# Editing an antibody Fv against a bacterial WGR domain protein

The target is a bacterial WGR domain-containing protein, or possibly one domain of it.

Target sequence: MSHRASFGHLALVYVGKYLSLEVMQSAAGHYIGTRDSEGPVSRESNEYFRSAASAQRALERGGWTQLPNP

The site takes in a helical stretch from L12 to V15, strand residues Q25, S26, Y31 and V41 to R43, and loop residues G16, K17, A27, D36 and E38 to P40.

Starting Fv: VH: EVQLVESGGGLVQPGGSLRLSCAASGFTFSYSNMNWVRQAPGKGLEWVGFIRNKPSGETTEYSTSVKGRFTISRDNSKNTLYLQMNSLRAEDTAVYYCARQRPFFTITFWGQGTLVTVSS VL: DIQMTQSPSSLSASVGDRVTITCRASSSVSYLHWYQQKPGKAPKLLIYDTNMLRSGVPSRFSGSGSGTDYTLTISSLQPEDFATYYCQQYKNNIFTFGQGTKLEIK

This is the structural model for those sequences.
Amino acid sequence: MSHRASFGHLALVYVGKYLSLEVMQSAAGHYIGTRDSEGPVSRESNEYFRSAASAQRALERGGWTQLPNP
Amino acid sequence: EVQLVESGGGLVQPGGSLRLSCAASGFTFSYSNMNWVRQAPGKGLEWVGFIRNKPSGETTEYSTSVKGRFTISRDNSKNTLYLQMNSLRAEDTAVYYCARQRPFFTITFWGQGTLVTVSS
Amino acid sequence: DIQMTQSPSSLSASVGDRVTITCRASSSVSYLHWYQQKPGKAPKLLIYDTNMLRSGVPSRFSGSGSGTDYTLTISSLQPEDFATYYCQQYKNNIFTFGQGTKLEIK
Repeated sequence: MSHRASFGHLALVYVGKYLSLEVMQSAAGHYIGTRDSEGPVSRESNEYFRSAASAQRALERGGWTQLPNP
Repeated sequence: EVQLVESGGGLVQPGGSLRLSCAASGFTFSYSNMNWVRQAPGKGLEWVGFIRNKPSGETTEYSTSVKGRFTISRDNSKNTLYLQMNSLRAEDTAVYYCARQRPFFTITFWGQGTLVTVSS
Repeated sequence: DIQMTQSPSSLSASVGDRVTITCRASSSVSYLHWYQQKPGKAPKLLIYDTNMLRSGVPSRFSGSGSGTDYTLTISSLQPEDFATYYCQQYKNNIFTFGQGTKLEIK
């Protein structure tokens, strides 16, 4: 399995933090975003996913689109 | 550690003005949206307004109860948030909290508050 | 403007009780959060985005809801849970708090 570190664009531009993309959970579903020690920092994906597994596959395979603004 | 310290509260007559300050430390202030929230003695929380971070243009939004009378500003070089209150009324009497906003529009880190009393 | 109405305004309960507090919005909201406030202290965020526990918040706290109707549940009330609880909504650049629910020892 190959793994590439990817970093949150919105986290960097609007929050000034260089943070790895990961699967996050919300009331609307799972999404691709970033977090720090204080909790969530950014939502990066337009999409919400029905499971953590489907979000993880999308993250790994690039099957998601970048939210343009926070 | 995040610290927020409000100052500038006091007694003021109706129709008067007062400027509150909030000194921030322990986080990158210019990248944080900042809020003012107030609480009248013995009453509930009331959102006053917020100012956006530098990347978002430092624009402001206000509750209808204060719009036109209050102005939120920030000085990112001094890590300081301000609340200019004009045309003060008795119903503006409250403890005023400075607070750091976090994602999903949460208000997560609060100062100790400063008391403003509007009375003759 | 979205109005937030909490129910009940106050309640008395005993340690170990299951407690439910509701928050109703006059129209749908984008985000709904829950805060705890003890006398003389600033509020503390408990639950964000309807049902997400903030780090360090005990699992006896839970949240649910959608649209206009939201609940905060404490499954087994502890002595340190006696406080005032607030919901807070966000939509279209406006934050609104509910009027609060005071939880007292019976």

Numbering is sequential along each chain. Each candidate is built on the current lead, initially this Fv, and compared with it. However plausible they look, all structures and binding effects here are computed rather than measured.

## 1. Heavy-chain R102D and light-chain D49F

Heavy-chain R102, in CDR-H3, lies near target K17, forms salt bridges with D36 and E38, and hydrogen-bonds to the G39 and P40 backbone. Light-chain D49, in CDR-L2, hydrogen-bonds to the target's A27 backbone.

Introducing R102D and D49F is predicted to lower binding sharply. No reliable pose emerges, and both are dropped. Aspartate would face acidic partners and phenylalanine cannot keep the hydrogen bond, so either could be responsible.

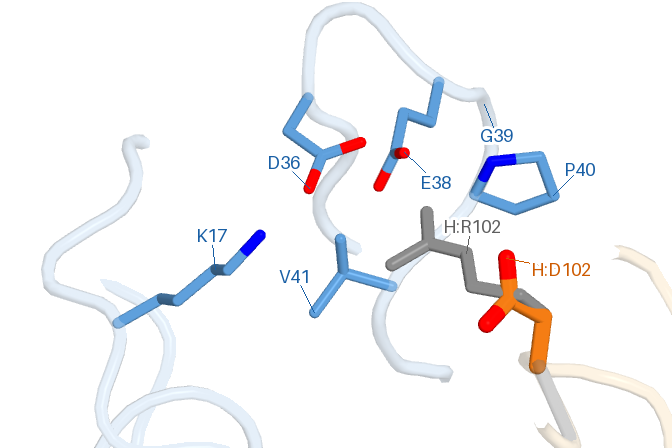
Heavy-chain R102D overlaid on the earlier pose near target K17, D36 and E38, with the old side chain gray, the new orange and the target blue. Throughout, dashed lines are the polar contacts of just the one model drawn; the text follows the consensus of the predictions, so the two can differ.

## 2. Heavy-chain P55F and F109E

Heavy-chain P55, in CDR-H2, rests against target Y14, while F109, in CDR-H3, lies against target E38.

With these edits, the modelled Fv binds far more loosely, and the lead stays. Its placement is uncertain, but phenylalanine may crowd Y14, and glutamate would bring like charge toward E38.

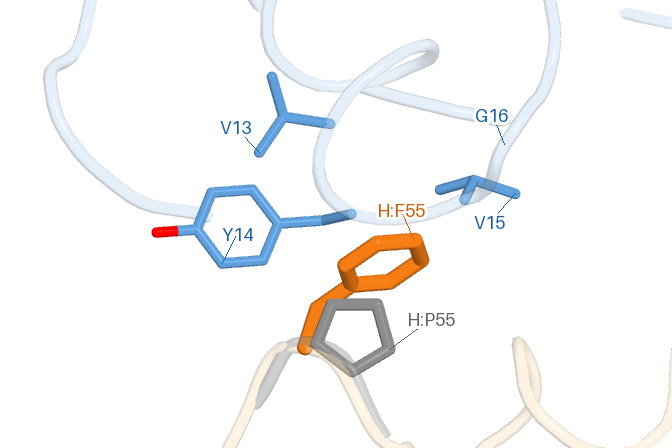
Heavy-chain P55F overlaid on the earlier pose beside target V13 to G16.

## 3. Heavy-chain P55E and S56N

Both edits fall in CDR-H2, where P55 contacts target Y14 and S56 only grazes it.

The predicted outcome is a large loss, with no dependable pose, and neither is kept. Replacing proline again may loosen the loop, though S56N could also contribute.

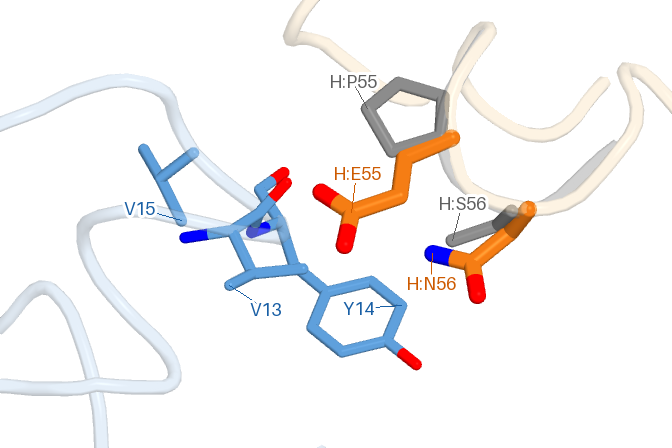
Heavy-chain P55E and S56N overlaid on the earlier pose near target V13, Y14 and V15.

## 4. Heavy-chain Y31V and light-chain N51Y

Heavy-chain Y31, in CDR-H1, covers target Y14, V15 and G16. Light-chain N51, in CDR-L2, has no persistent target contact.

This pair greatly weakens computed binding and is set aside. The complex is poorly defined. Valine probably cannot cover what tyrosine does, but the added light-chain bulk may matter too.

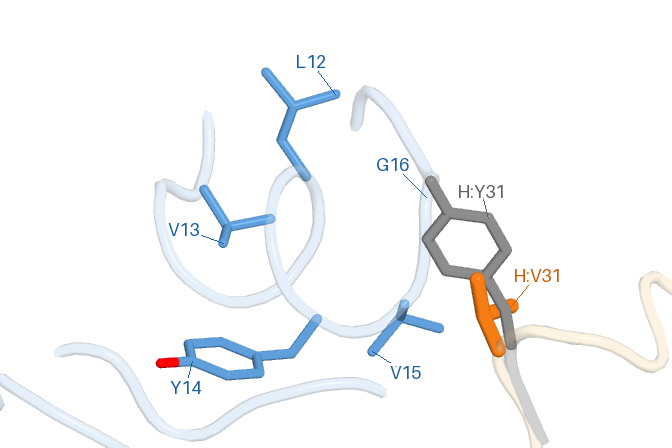
Heavy-chain Y31V overlaid on the earlier pose along target L12 to G16.

## 5. Heavy-chain N53R and light-chain D49Y

Heavy-chain N53, in CDR-H2, hydrogen-bonds to the backbone of target Y14, as light-chain D49 does to that of A27.

The variant is expected to associate much less readily than the current lead, which stands. No convincing pose appears. Both replacements can hydrogen-bond, but they are probably too long to reproduce the original geometry.

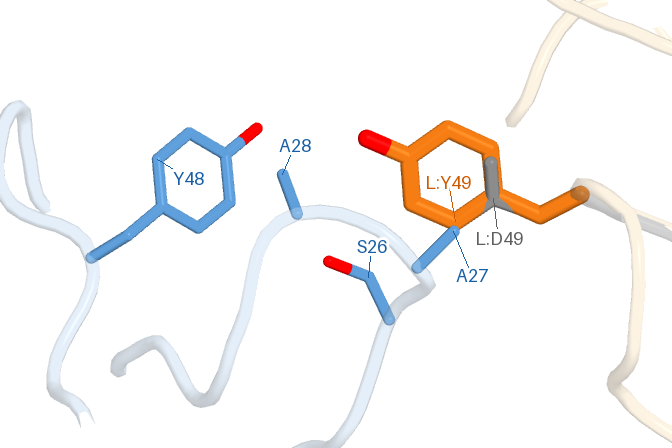
Light-chain D49Y overlaid on the earlier pose near target S26, A27, A28 and Y48.

## 6. Heavy-chain P55I

Here the proline against target Y14 becomes isoleucine, with nothing else changed.

Predicted affinity decreases steeply, the pose becomes unreliable, and proline stays. Hydrophobic character is evidently not enough. Proline's compact ring or its restraint on the backbone likely matters, which also fits the phenylalanine and glutamate candidates.

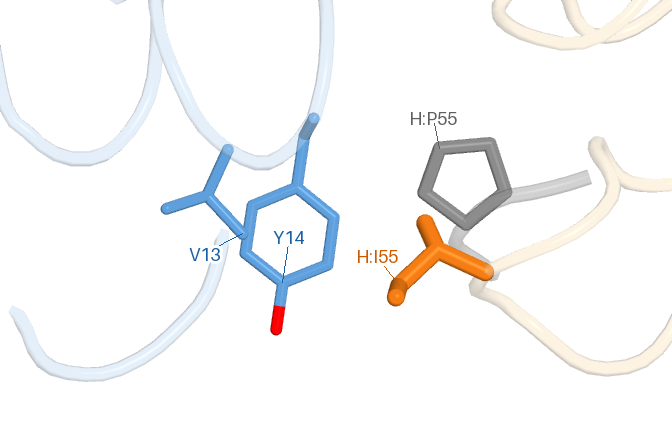
Heavy-chain P55I beside target V13 and Y14.

## 7. Heavy-chain Y31H and F104K

Heavy-chain Y31 lies across target Y14 to G16, and heavy-chain F104, in CDR-H3, sits against target Y31 and P40.

Introducing both is predicted to lower binding substantially, so they are discarded. The model cannot place the Fv securely. Histidine is smaller and more polar than tyrosine, and lysine brings charge to a contact between rings; either may be costly.

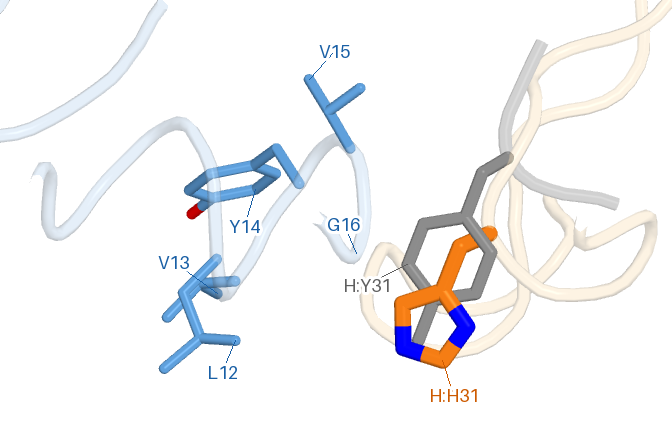
Heavy-chain Y31H beside target L12 to G16.

## 8. Heavy-chain P55D and R102Q

Heavy-chain P55 touches target Y14, and R102 engages target D36, E38 and the backbone at G39 and P40.

Once these edits are made, the Fv is expected to bind much more loosely, and the lead is unchanged. There is no trustworthy pose. Glutamine cannot form salt bridges, but losing the proline could explain the result by itself.

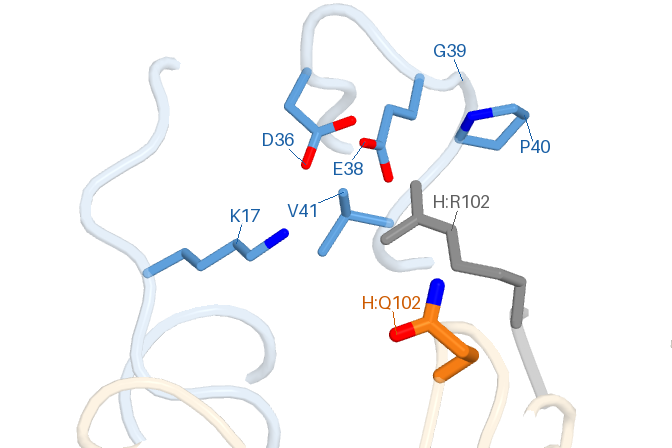
Heavy-chain R102Q near target K17, D36 and E38 to V41.

## 9. Light-chain T50V

Light-chain T50, in CDR-L2, just brushes target A27. Valine exchanges its hydroxyl for a methyl group.

The computed outcome is about a wash, so threonine is retained. Valine does settle against A27, but this small nonpolar contact apparently adds little.

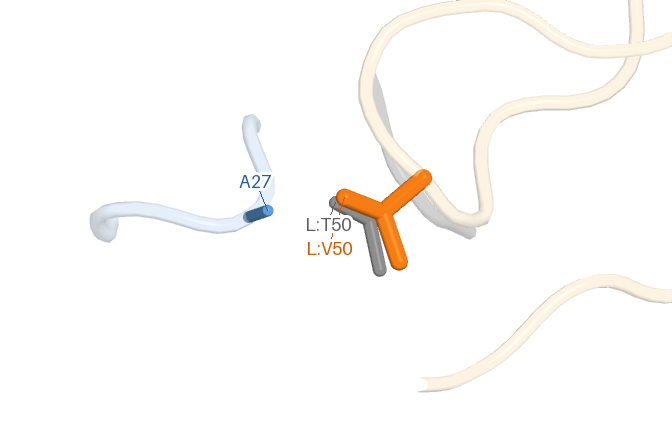
Light-chain T50V beside target A27.

## 10. Heavy-chain N53L

Leucine replaces the asparagine that hydrogen-bonds to the target's Y14 backbone.

This single edit severely weakens predicted binding, leaves the pose unresolved and is not kept. Leucine is similar in size but has no polar group, which points to the hydrogen bond. Together with the arginine candidate, it suggests a need for a short polar side chain.

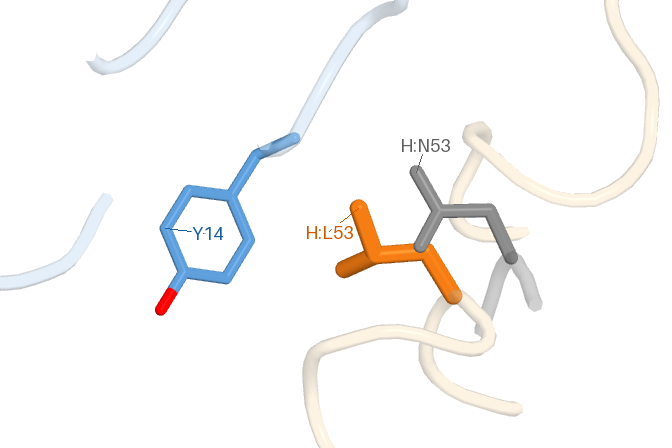
Heavy-chain N53L beside target Y14.

## 11. Heavy-chain P55E and light-chain N51H

Heavy-chain P55 lies against target Y14, whereas light-chain N51 makes no lasting contact.

The modelled variant associates far less readily than the current lead and is dropped. Again no clear pose forms. Every candidate lacking P55 has fared this way, so the result says little about histidine.

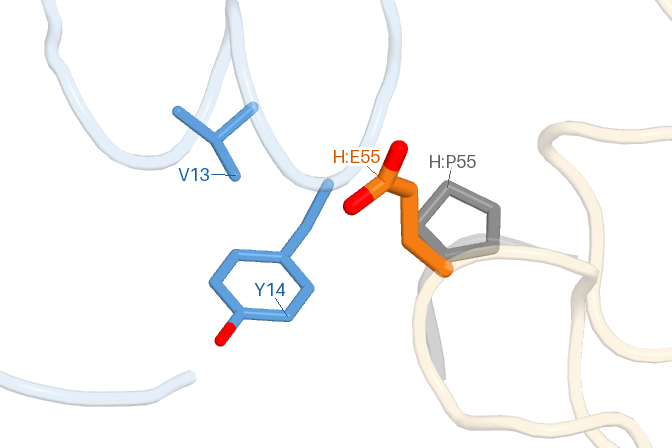
Heavy-chain P55E overlaid on the earlier pose near target V13 and Y14.

## 12. Heavy-chain P103F and light-chain S30N

Heavy-chain P103, in CDR-H3, contacts target P40 and V41. Light-chain S30, in CDR-L1, has no regular partner on the target.

Predicted affinity increases greatly, and this becomes the current lead. F103 keeps those contacts and extends along the strand to S42 and R43. Heavy-chain R100 also loses its close like-charge approach to target K17. Light-chain N30 makes no steady contact, so the larger ring is the likelier cause, although the edits are not tested separately.

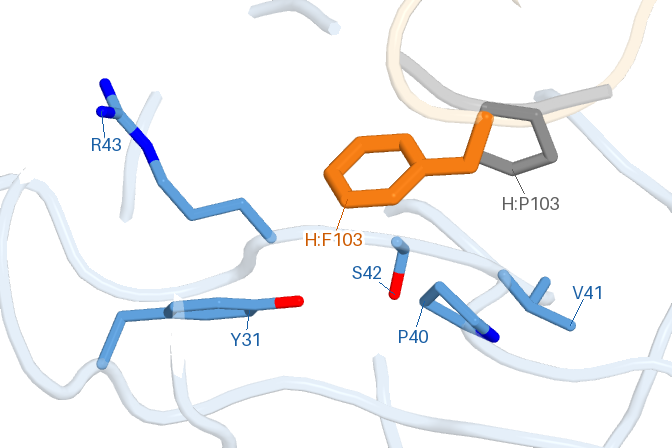
Heavy-chain P103F among target Y31 and P40 to R43.

## 13. Heavy-chain Y31F and N53F

Heavy-chain Y31 covers target Y14 to G16, and N53 hydrogen-bonds to the Y14 backbone.

Introducing these edits is expected to lower binding heavily, and the current lead holds. The Fv has no well-defined position. Like leucine, F53 cannot supply the hydrogen bond, which may suffice as an explanation; the value of the tyrosine hydroxyl remains open.

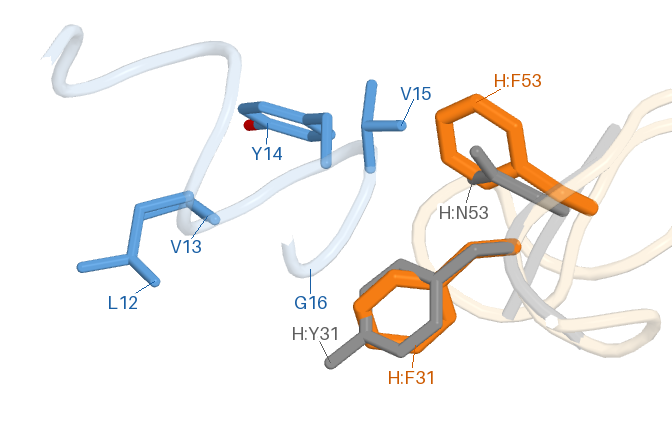
Heavy-chain Y31F and N53F beside target L12 to G16.

## 14. Light-chain R54Q

Light-chain R54, in CDR-L2, has no sustained contact with the target.

With glutamine there, the Fv is predicted to bind more tightly, and this becomes the current lead. Q54 only skims target E38. So light a contact does not explain the gain, particularly as a positive charge is removed near an acidic residue.

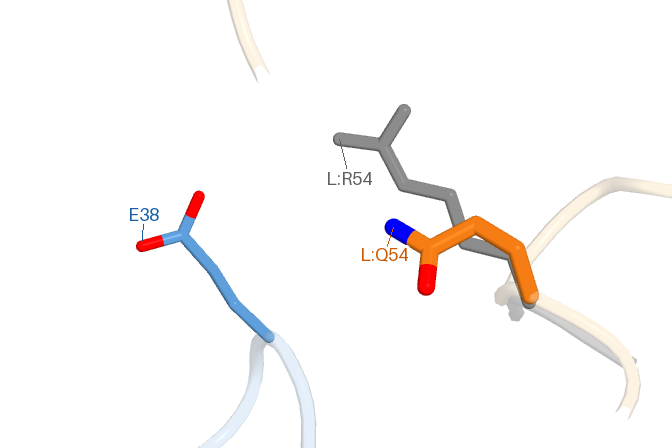
Light-chain R54Q near target E38.

## 15. Heavy-chain N33S and light-chain M52Q

Heavy-chain N33, in CDR-H1, makes no consistent target contact. Light-chain M52, in CDR-L2, by now only grazes target Q25.

The predicted outcome is a gain, and both edits are carried forward. Q52 hydrogen-bonds to the Q25 backbone, and light-chain D49 gains contact with target S26. Glutamine's amide plausibly suits this strand better than methionine does, although heavy-chain S33, still without steady contact, could help indirectly.

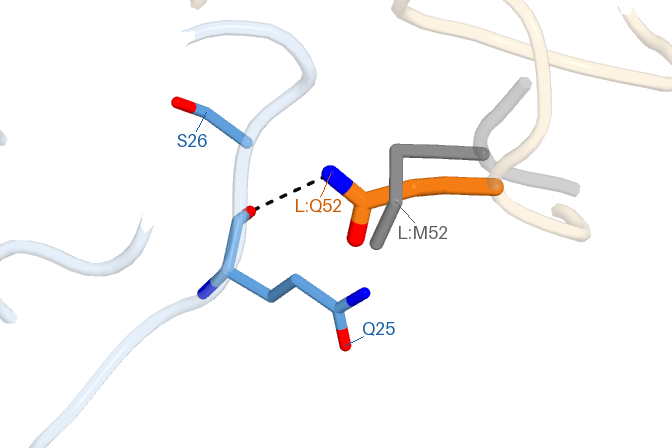
Light-chain M52Q beside target Q25 and S26.

## What the target wants from a binder

The best design combines heavy-chain N33S and P103F with light-chain S30N, M52Q and R54Q. It is predicted to bind far better than the starting Fv, with a confidently modelled interface.

Final Fv: VH: EVQLVESGGGLVQPGGSLRLSCAASGFTFSYSSMNWVRQAPGKGLEWVGFIRNKPSGETTEYSTSVKGRFTISRDNSKNTLYLQMNSLRAEDTAVYYCARQRFFFTITFWGQGTLVTVSS VL: DIQMTQSPSSLSASVGDRVTITCRASSSVNYLHWYQQKPGKAPKLLIYDTNQLQSGVPSRFSGSGSGTDYTLTISSLQPEDFATYYCQQYKNNIFTFGQGTKLEIK

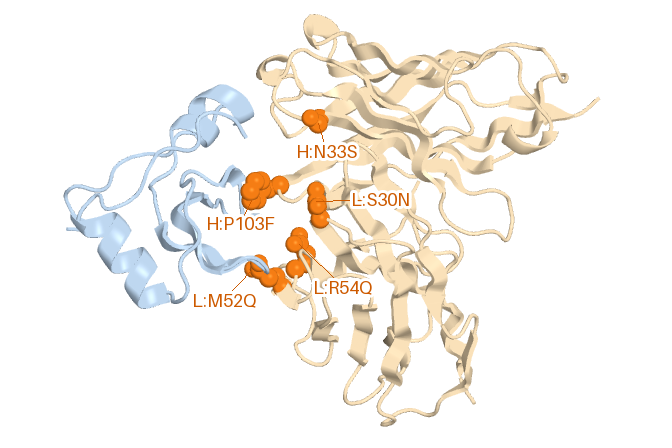
The whole final complex, with the target pale blue, the binder pale orange and side chains that differ from the start as orange spheres.

At the target's Y14 helix, the predictions favor heavy-chain P55 and the short, hydrogen-bonding N53; replacing either alone is costly. Heavy-chain Y31 covers the adjoining surface and looks worth keeping, though it is never edited alone.

At the acidic loop, the favored design supplies positive charge, with heavy-chain R102 pairing with target D36 and E38, and R100 with E38. Around target P40 it uses aromatic rings: heavy-chain F103 reaching to R43, heavy-chain F104 spanning target S26, Y31 and P40, and light-chain Y48. Along target Q25 to A27, it offers the backbone polar partners in light-chain Q52 and D49. Glutamine is also favored at light-chain 54, for unclear reasons.

The predictions argue against bulky or nonpolar replacements for heavy-chain N53 and against giving up P55. On the weaker evidence of paired edits, they also discourage removing the charge of heavy-chain R102, putting charge at heavy-chain 104 or 109, and placing aromatics at light-chain 49.